Fitting a nanobody to ribosomal protein uL23

How can a binder grip a surface where greasy side chains lie among charged ones? Hydrophobic groups favor burial, while charges need water or a polar partner. That is the problem posed by this site on large ribosomal subunit protein uL23 from a Candidatus Saccharibacteria bacterium. All structures and binding effects here come from computation rather than measurement.

Target sequence: MTPITLKPVITEKSMTMAAKGVYMFDVNPRANKPLIATAVKDQFKVDATQVRILIIKGKVKKFKGVEGQRKDKKRAYVTVKKGQKIAVFEINEEAK

Starting nanobody: EVQLVESGGGLVQAGGSLRLSCVASGIDLSKNAMAWYRQPPGNERDWVATIFRRRTGYADSVKGRFTVSRDNAKNTLYLQMNSLEPEDTATYYCWDMKRNIWGQGTLVTVSS

Folding the sequences together gives this model.
Amino acid sequence: MTPITLKPVITEKSMTMAAKGVYMFDVNPRANKPLIATAVKDQFKVDATQVRILIIKGKVKKFKGVEGQRKDKKRAYVTVKKGQKIAVFEINEEAK
Amino acid sequence: EVQLVESGGGLVQAGGSLRLSCVASGIDLSKNAMAWYRQPPGNERDWVATIFRRRTGYADSVKGRFTVSRDNAKNTLYLQMNSLEPEDTATYYCWDMKRNIWGQGTLVTVSS
């Protein structure tokens, strides 16, 4: 069985979604919804109530004569059971 | 070319403090989410801390003892580790989460 990679995506958008219980991950190409739900349970000890998948097509870019990385990304949006949180997304502004 | 180089690891007695540095080249740390992970002997890499803009977060096992920070002028990520325990012994890695680039790691050994 191929291991499932769950790479947290941390952006302004993903932080907004995390506040609503939806966590954004880049996953390996072979991941599917059931495998992602199992991996989230195993790695983060939370229960996925919904998994949505988006394929992000990779683009080739030239930067100073070097071609950039060209690979597709599979992105998962994982909704967790109410009251559960994934700690790596629990980042907060410090008080001023 | 993008590189992350960790430094500051070493041997320290329990209760001691250590500051790790991660110097980035080829990227601007101020806009990317950066993280510290550690790999204890026994092989699983565990999340330690994340910094994104002005937001920070920590694993429960290190909260209150470790502080992640960033010096944008020096393009350097720091991890201040206080009240170190033998369980903190690990190779510590910095990670550019957007580009999925890891440093090579710096070993921290905490003796009792």
């Amino acid at each position: 069985m191929t291991p499932i990679t769950l790479k947290p995506v941390i952006t302004e958008k993903s932080m907004t979604m995390a506040a609503k219980g939806v966590y954004m991950f880049d996953v390996n190409p072979r991941a599917n919804k059931p495998l992602i739900a199992t991996a989230v349970k195993d790695q983060f000890k939370v229960d996925a109530t919904q998994v949505r998948i988006l394929i992000i097509k990779g683009k080739v870019k030239k930067f100073k004569g070097v071609e950039g990385q060209r690979k597709d990304k599979k992105r998962a949006y994982v909704t967790v059971k109410k009251g559960q949180k994934i700690a790596v997304f629990e980042i907060n502004e410090e008080a001023k | 070319e993008v590189q992350l180089v960790e430094s500051g690891g070493g041997l320290v007695q329990a209760g001691g403090s250590l500051r790790l540095s991660c110097v980035a080249s080829g990227i601007d740390l101020s806009k990317n989410a950066m993280a510290w992970y550690r790999q204890p002997p026994g092989n699983e890499r565990d999340w330690v801390a994340t910094i994104f803009r002005r937001r920070t977060g920590y694993a429960d096992s290190v909260k209150g003892r470790f502080t992640v920070s960033r010096d944008n002028a020096k393009n350097t990520l720091y991890l201040q580790m206080n009240s170190l325990e033998p369980e903190d012994t690990a190779t510590y890695y910095c990670w550019d989460m957007k580009r999925n680039i890891w440093g090579q790691g710096t070993l921290v050994t905490v003796s009792s």

Numbering runs sequentially along each chain, not by an antibody scheme. Every mutation is in the nanobody, and each candidate is compared with the template, the best design so far.

Problem: In CDR2, Arg54 touches target Glu93, while Arg55 forms a salt bridge with target Glu12 and lies along Ile91 to Glu93. In CDR3, Met97 meets target Lys7, Pro8 and Ile10, and Asn100 meets Lys7. What follows from mutating arginine 54 to asparagine, arginine 55 to histidine, methionine 97 to leucine and asparagine 100 to serine?

Solution: Predicted binding is greatly reduced, and no reliable complex emerges. Removing positive charge near the glutamates may contribute, but the four effects cannot be separated.

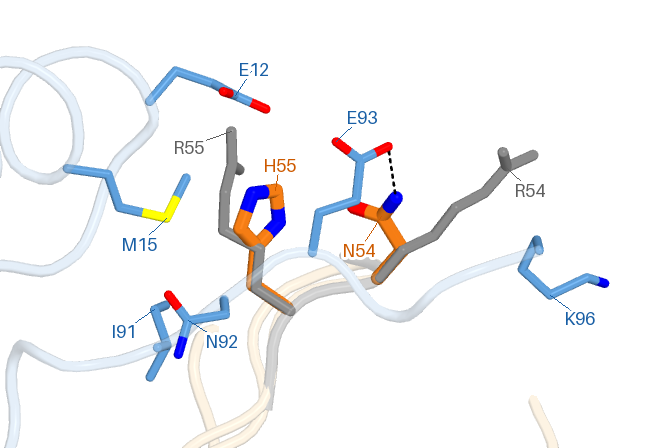
Arginine 55 to histidine and arginine 54 to asparagine near target Glu12 and Ile91 to Glu93, with old side chains gray, new ones orange and target residues blue. The close-ups each come from a single predicted structure, whose polar contacts are dashed; some don't hold up in repeat predictions, and the text doesn't count them.

Problem: Phe52 in CDR2 covers target Ile10, Thr11, Glu12 and Ile91, and Trp95 in CDR3 rests against target Lys7 and Pro8. How do phenylalanine 52 to leucine and tryptophan 95 to phenylalanine fare?

Solution: The candidate comes out behind in the prediction. Leu52 misses Glu12, Phe95 makes no lasting contact, and Met97 loses Lys7 and Pro8. The smaller side chains probably cover too little surface.

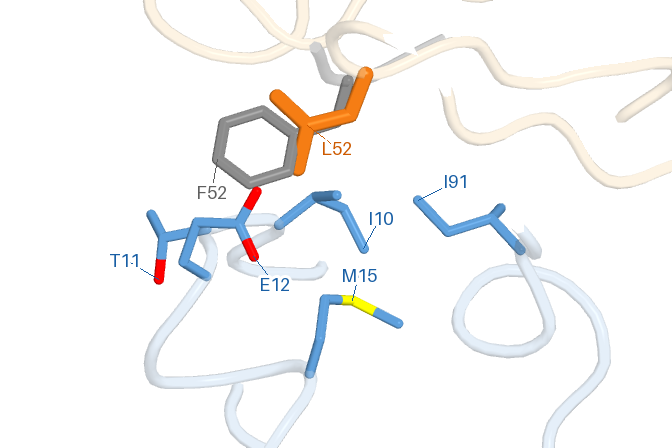
Phenylalanine 52 to leucine, with target Ile10 to Glu12, Met15 and Ile91.

Problem: Arg53 in CDR2 forms a salt bridge with target Glu12. What does mutating arginine 53 to lysine do?

Solution: Predicted binding is essentially unchanged, so the template stays. Lysine keeps the bridge, suggesting that either positive group serves.

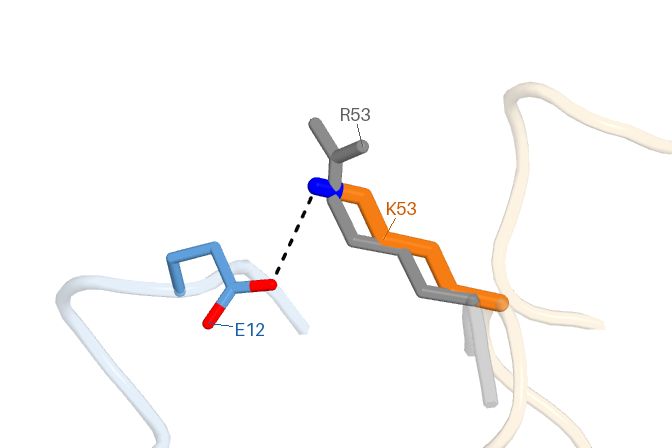
Arginine 53 to lysine, with target Glu12.

Problem: Thr50 in CDR2 sits against target Ile91. What is the effect of threonine 50 to valine?

Solution: This is predicted to weaken binding. Val50 touches target Val88 instead, and Asn100 loses target Lys7. The two side chains are similar in size, so swapping hydroxyl for methyl may shift how the nanobody sits.

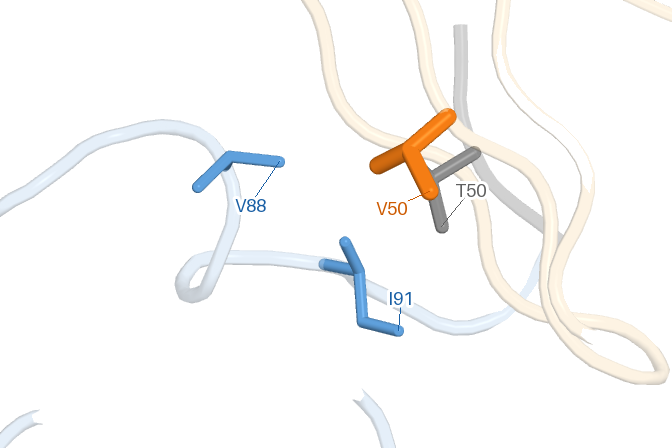
Threonine 50 to valine, with target Val88 and Ile91.

Problem: Phe52 and Trp95 together span target Lys7, Pro8, Ile10 to Glu12 and Ile91. What happens with phenylalanine 52 to valine and tryptophan 95 to glycine?

Solution: Predicted binding is far weaker, with no dependable docking. Removing both aromatic side chains probably strips away much of the contact surface.

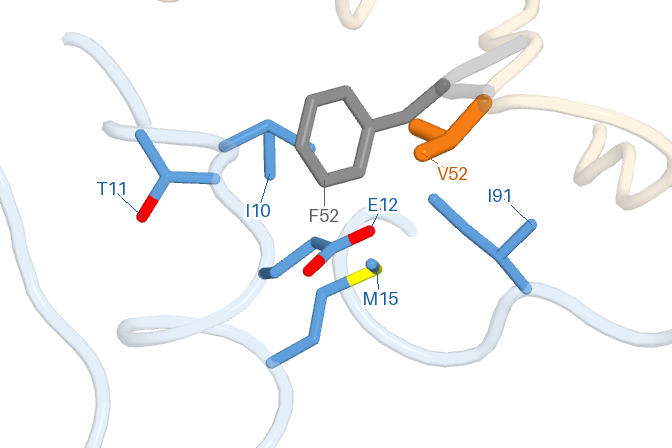
Phenylalanine 52 to valine, with target Ile10 to Glu12, Met15 and Ile91.

Problem: Thr56 in CDR2 makes a backbone hydrogen bond with target Asn92, and Asn100 touches target Lys7. How do threonine 56 to valine and asparagine 100 to aspartate compare?

Solution: Predicted binding is improved, and this candidate becomes the template. Val56 pairs with the backbones of Asn92 and Glu93 and nestles against Glu93 and Ala95. The backbone of Arg54 now bonds to target Ala95, although Phe52 loses Ile91 and Arg55 loses Asn92 and Glu93. Valine may favor strand-like pairing, and Asp100 brings a complementary charge to Lys7, but neither is tested alone.

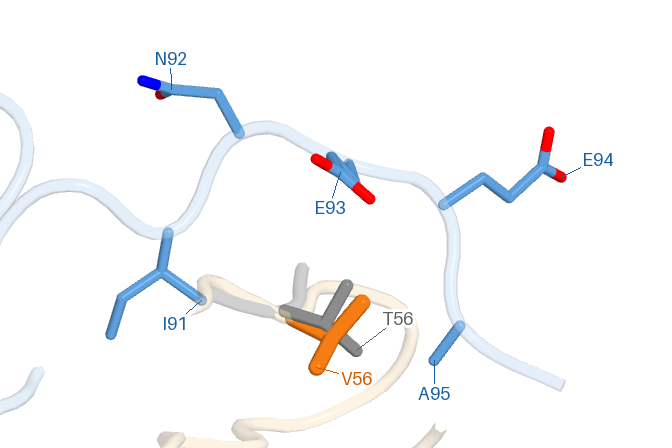
Threonine 56 to valine, with target Ile91 to Ala95.

Problem: Ile51 and Arg54 meet target Ala95, Phe52 now covers target Ile10 to Glu12 and Met15, and Met97 touches target Pro8 and Ile10. What comes of isoleucine 51 to phenylalanine, phenylalanine 52 to leucine, arginine 54 to isoleucine and methionine 97 to phenylalanine?

Solution: The predicted effect is strongly negative. Leu52 trades Glu12 and Met15 for Ile91, while the other positions keep their contacts and Phe97 adds target Val88. The lost ring and lost charge are both plausible causes.

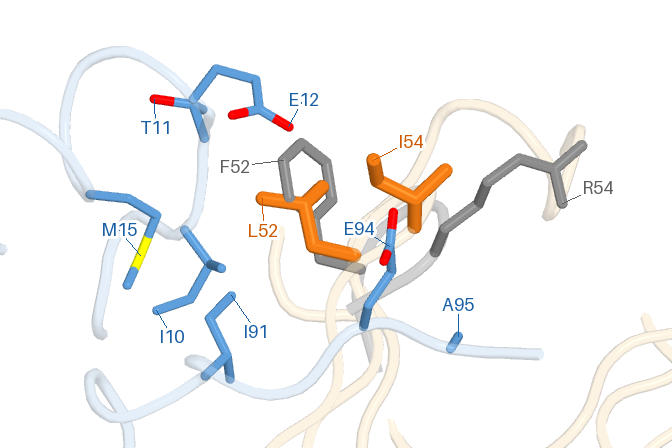
Phenylalanine 52 to leucine and arginine 54 to isoleucine, with target Ile10 to Glu12, Met15, Ile91, Glu94 and Ala95.

Problem: Phe52 has those same partners, and Lys98 in CDR3 only grazes target Lys7. What about phenylalanine 52 to leucine with lysine 98 to aspartate?

Solution: Predicted binding is reduced. Leu52 reaches only Ile10 and Thr11, and Asp98 merely brushes Lys7 and Ile10. Leucine again appears too small for the patch, though aspartate may share responsibility.

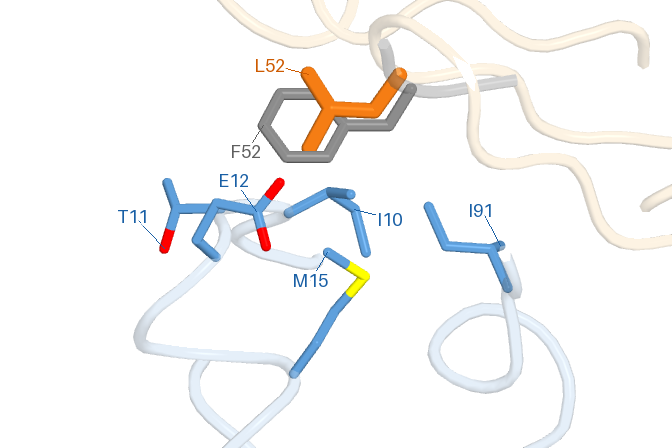
Phenylalanine 52 to leucine, with target Ile10 to Glu12, Met15 and Ile91.

Problem: Gly57 in CDR2 lightly touches target Glu90 and Ile91. What does glycine 57 to arginine do?

Solution: It is predicted to weaken binding severely, leaving no credible complex. Despite the nearby glutamate, there may be no room for a long side chain, or the backbone may need glycine's flexibility.

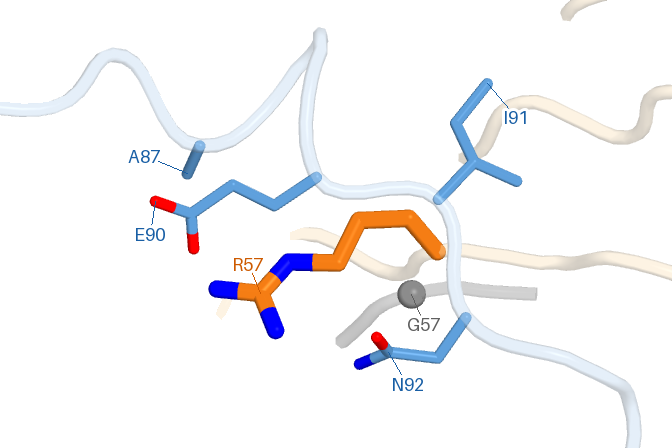
Glycine 57 to arginine, with target Ala87 and Glu90 to Asn92.

Problem: Ala33 in CDR1 touches target Ile10, Arg53 bridges to target Glu12, and Arg54 and Val56 pair with the target backbone between Asn92 and Ala95. What results from alanine 33 to isoleucine, arginine 53 to phenylalanine, arginine 54 to lysine and valine 56 to tyrosine?

Solution: The candidate falls far behind in the prediction and finds no reliable position. Crowding at 33 or 56 could explain this, as could the lost charge at 53.

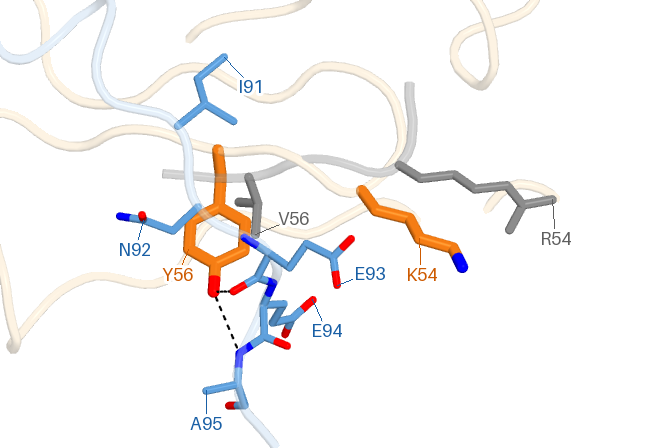
Valine 56 to tyrosine and arginine 54 to lysine, with target Ile91 to Ala95.

Problem: Lys98 makes only glancing contact with target Lys7. How does lysine 98 to asparagine fare alone?

Solution: Predicted binding is about the same, and the mutation is not kept. Asn98 hydrogen-bonds to the backbone of target Ile10, perhaps merely replacing bonds to water.

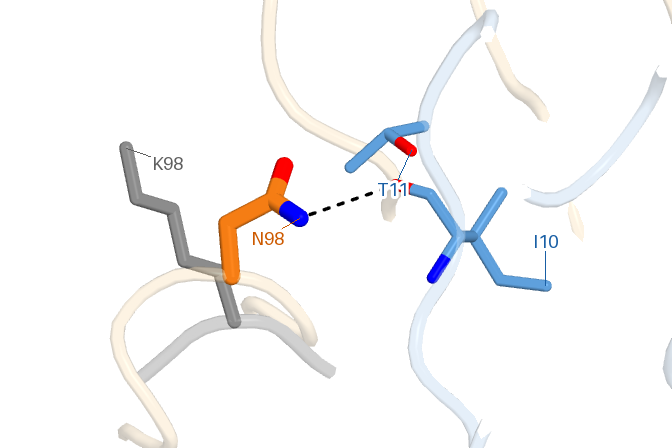
Lysine 98 to asparagine, with target Ile10 and Thr11.

Problem: Ala33 lies against target Ile10. What is the effect of alanine 33 to leucine?

Solution: Predicted binding is much weaker, and the docking becomes uncertain. Together with the candidate carrying isoleucine here, this suggests a space too tight for a bulky side chain.

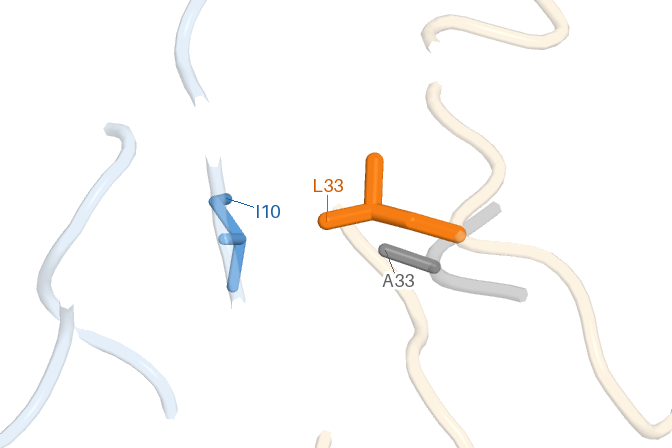
Alanine 33 to leucine, with target Ile10.

Problem: Arg53 and Arg55 both bridge to target Glu12, with Arg55 also touching Met15 and Ile91. Arg54 bonds to target Ala95, and Met97 meets target Pro8 and Ile10. What follows from arginine 53 to tyrosine, arginine 54 to tyrosine, arginine 55 to lysine and methionine 97 to tyrosine?

Solution: The predicted effect is negative. Tyr54 and Tyr97 preserve the old contacts, but Tyr53 simply leans on Glu12 and Lys55 keeps only Ile91. Leaving Glu12 without either salt bridge is a likely cost.

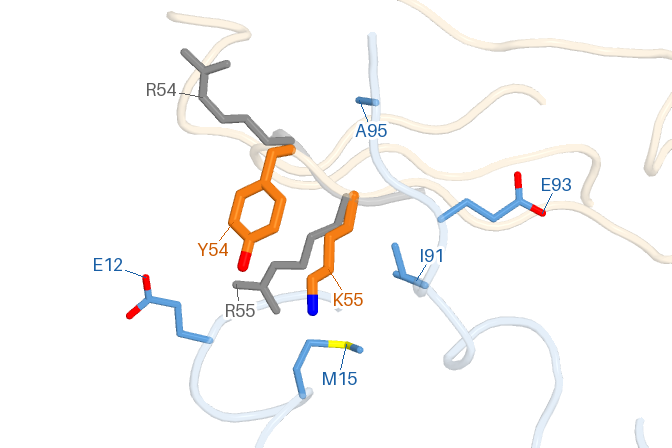
Arginine 55 to lysine and arginine 54 to tyrosine, with target Glu12, Met15, Ile91, Glu93 and Ala95.

Problem: Leu29 in CDR1 has no stable target contact, Phe52 covers target Ile10 to Glu12 and Met15, and Arg53 and Arg55 share Glu12. How do leucine 29 to isoleucine, phenylalanine 52 to tryptophan, arginine 53 to lysine and arginine 55 to leucine fare?

Solution: Predicted binding is stronger, and all four enter the template. Trp52 covers the same residues, Lys53 lies against Glu12 and keeps its bridge, and Leu55 touches target Ile91 and Glu94. Ile29 stays off the target. A broader ring and a hydrophobic partner for Ile91 may help, and one bridge to Glu12 seems sufficient, but no single mutation can be credited.

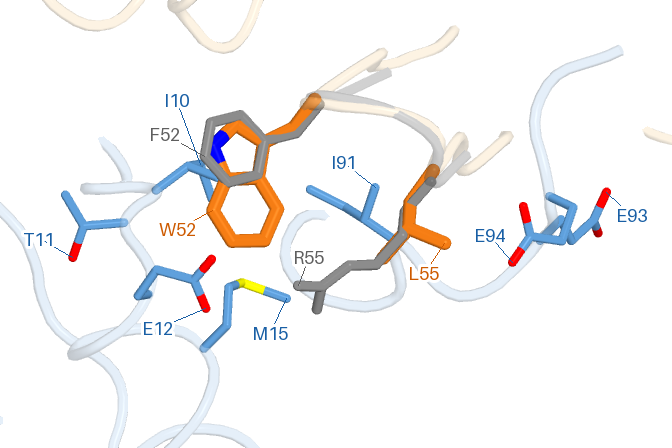
Phenylalanine 52 to tryptophan and arginine 55 to leucine, with target Ile10 to Glu12, Met15, Ile91, Glu93 and Glu94.

Problem: Lys98 still just skims target Lys7. What does lysine 98 to asparagine do in this template?

Solution: Here it is predicted to strengthen binding and is carried forward. Asn98 makes the same hydrogen bond to the Ile10 backbone as before, so the contacts do not explain the different outcome. Its value may depend on the surrounding residues.

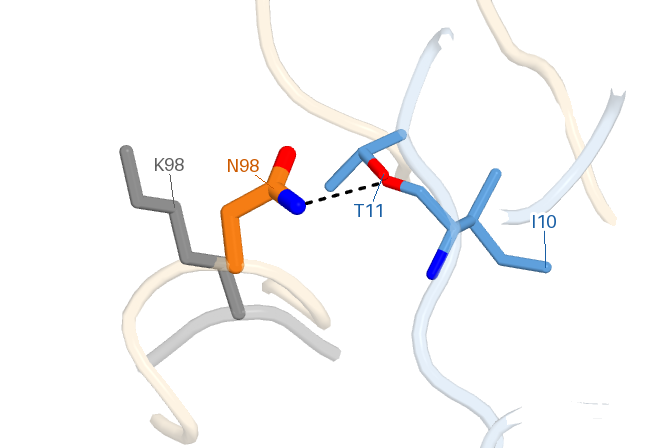
Lysine 98 to asparagine, with target Ile10 and Thr11.

Problem: Asn32 in CDR1 makes no lasting target contact, and Tyr58 in CDR2 only brushes target Glu93. What comes of asparagine 32 to tyrosine and tyrosine 58 to glycine?

Solution: Predicted binding is sharply reduced. Neither new residue holds the target, and CDR2 rearranges its contacts. Trp52 gains Ile91 and Leu55 trades Glu94 for Asn92 and Glu93, while the backbone bonds from Arg54 to Ala95 and Val56 to Glu93 disappear. One or both original residues may support the loop's shape.

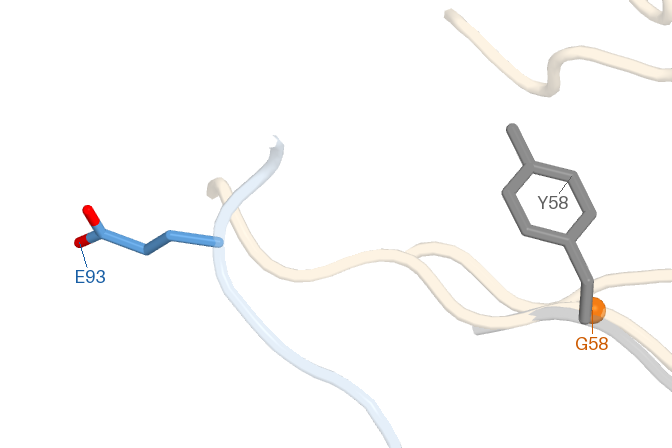
Tyrosine 58 to glycine, with target Glu93.

Problem: Trp52 covers target Ile10 to Glu12 and Met15, while Arg54 now bridges to target Glu94 and bonds to the Ala95 backbone. What happens with tryptophan 52 to valine and arginine 54 to valine?

Solution: The candidate comes out far behind in the prediction, without a trustworthy complex. Valine offers neither a broad ring nor a charge, and both losses probably matter.

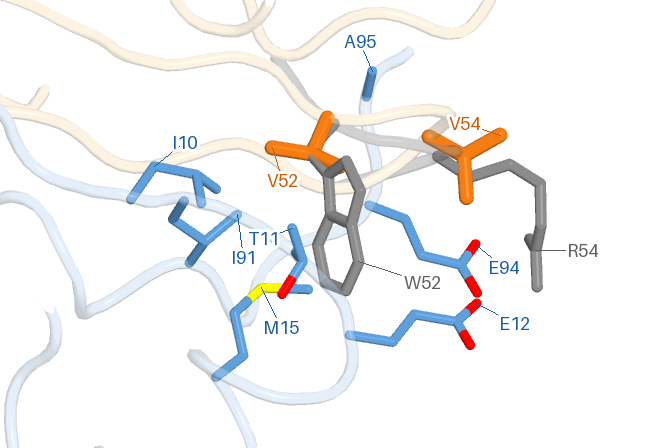
Tryptophan 52 to valine and arginine 54 to valine, with target Ile10 to Glu12, Met15, Ile91, Glu94 and Ala95.

The best design carries Ile29, Trp52, Lys53, Leu55, Val56, Asn98 and Asp100. Its interface is confidently modelled, and its predicted binding is far stronger than that of the starting nanobody.

Final sequence: EVQLVESGGGLVQAGGSLRLSCVASGIDISKNAMAWYRQPPGNERDWVATIWKRLVGYADSVKGRFTVSRDNAKNTLYLQMNSLEPEDTATYYCWDMNRDIWGQGTLVTVSS

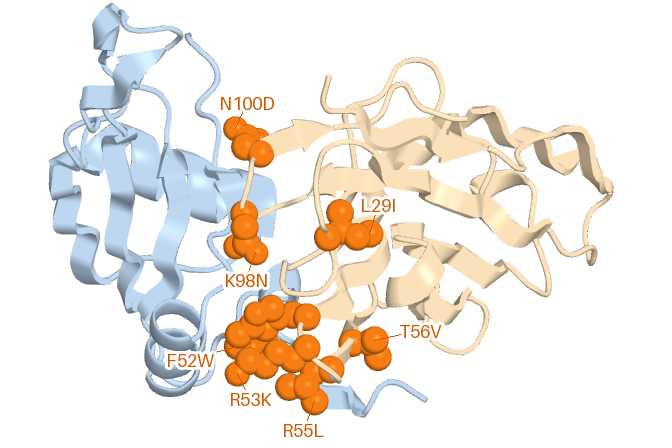
The final complex, with the target pale blue, the nanobody pale orange and side chains that differ from the start as orange spheres.

For the target's Lys7 to Met15 stretch, the predictions favor a large aromatic at nanobody position 52, a small alanine at 33 and a positive charge at 53 for Glu12. CDR3 completes the cover with Trp95 and Met97, the backbone-binding amide of Asn98, and Asp100, which forms a salt bridge with target Lys7 in the final model.

Along the target's Ala87 to Ala95 stretch, they favor backbone pairing through nanobody Arg54 and Val56, with the arginine also bridging to target Glu94. Thr50 and Leu55 meet target Ile91, and framework Trp47 rests on target Ala87 and Val88. The predictions argue against bulk at 33 or 57, valine at 50, smaller side chains at 52 or 95, and leaving Glu12 without a salt bridge. They also counsel care with the nanobody's Asn32 and Tyr58, which may matter despite making little contact.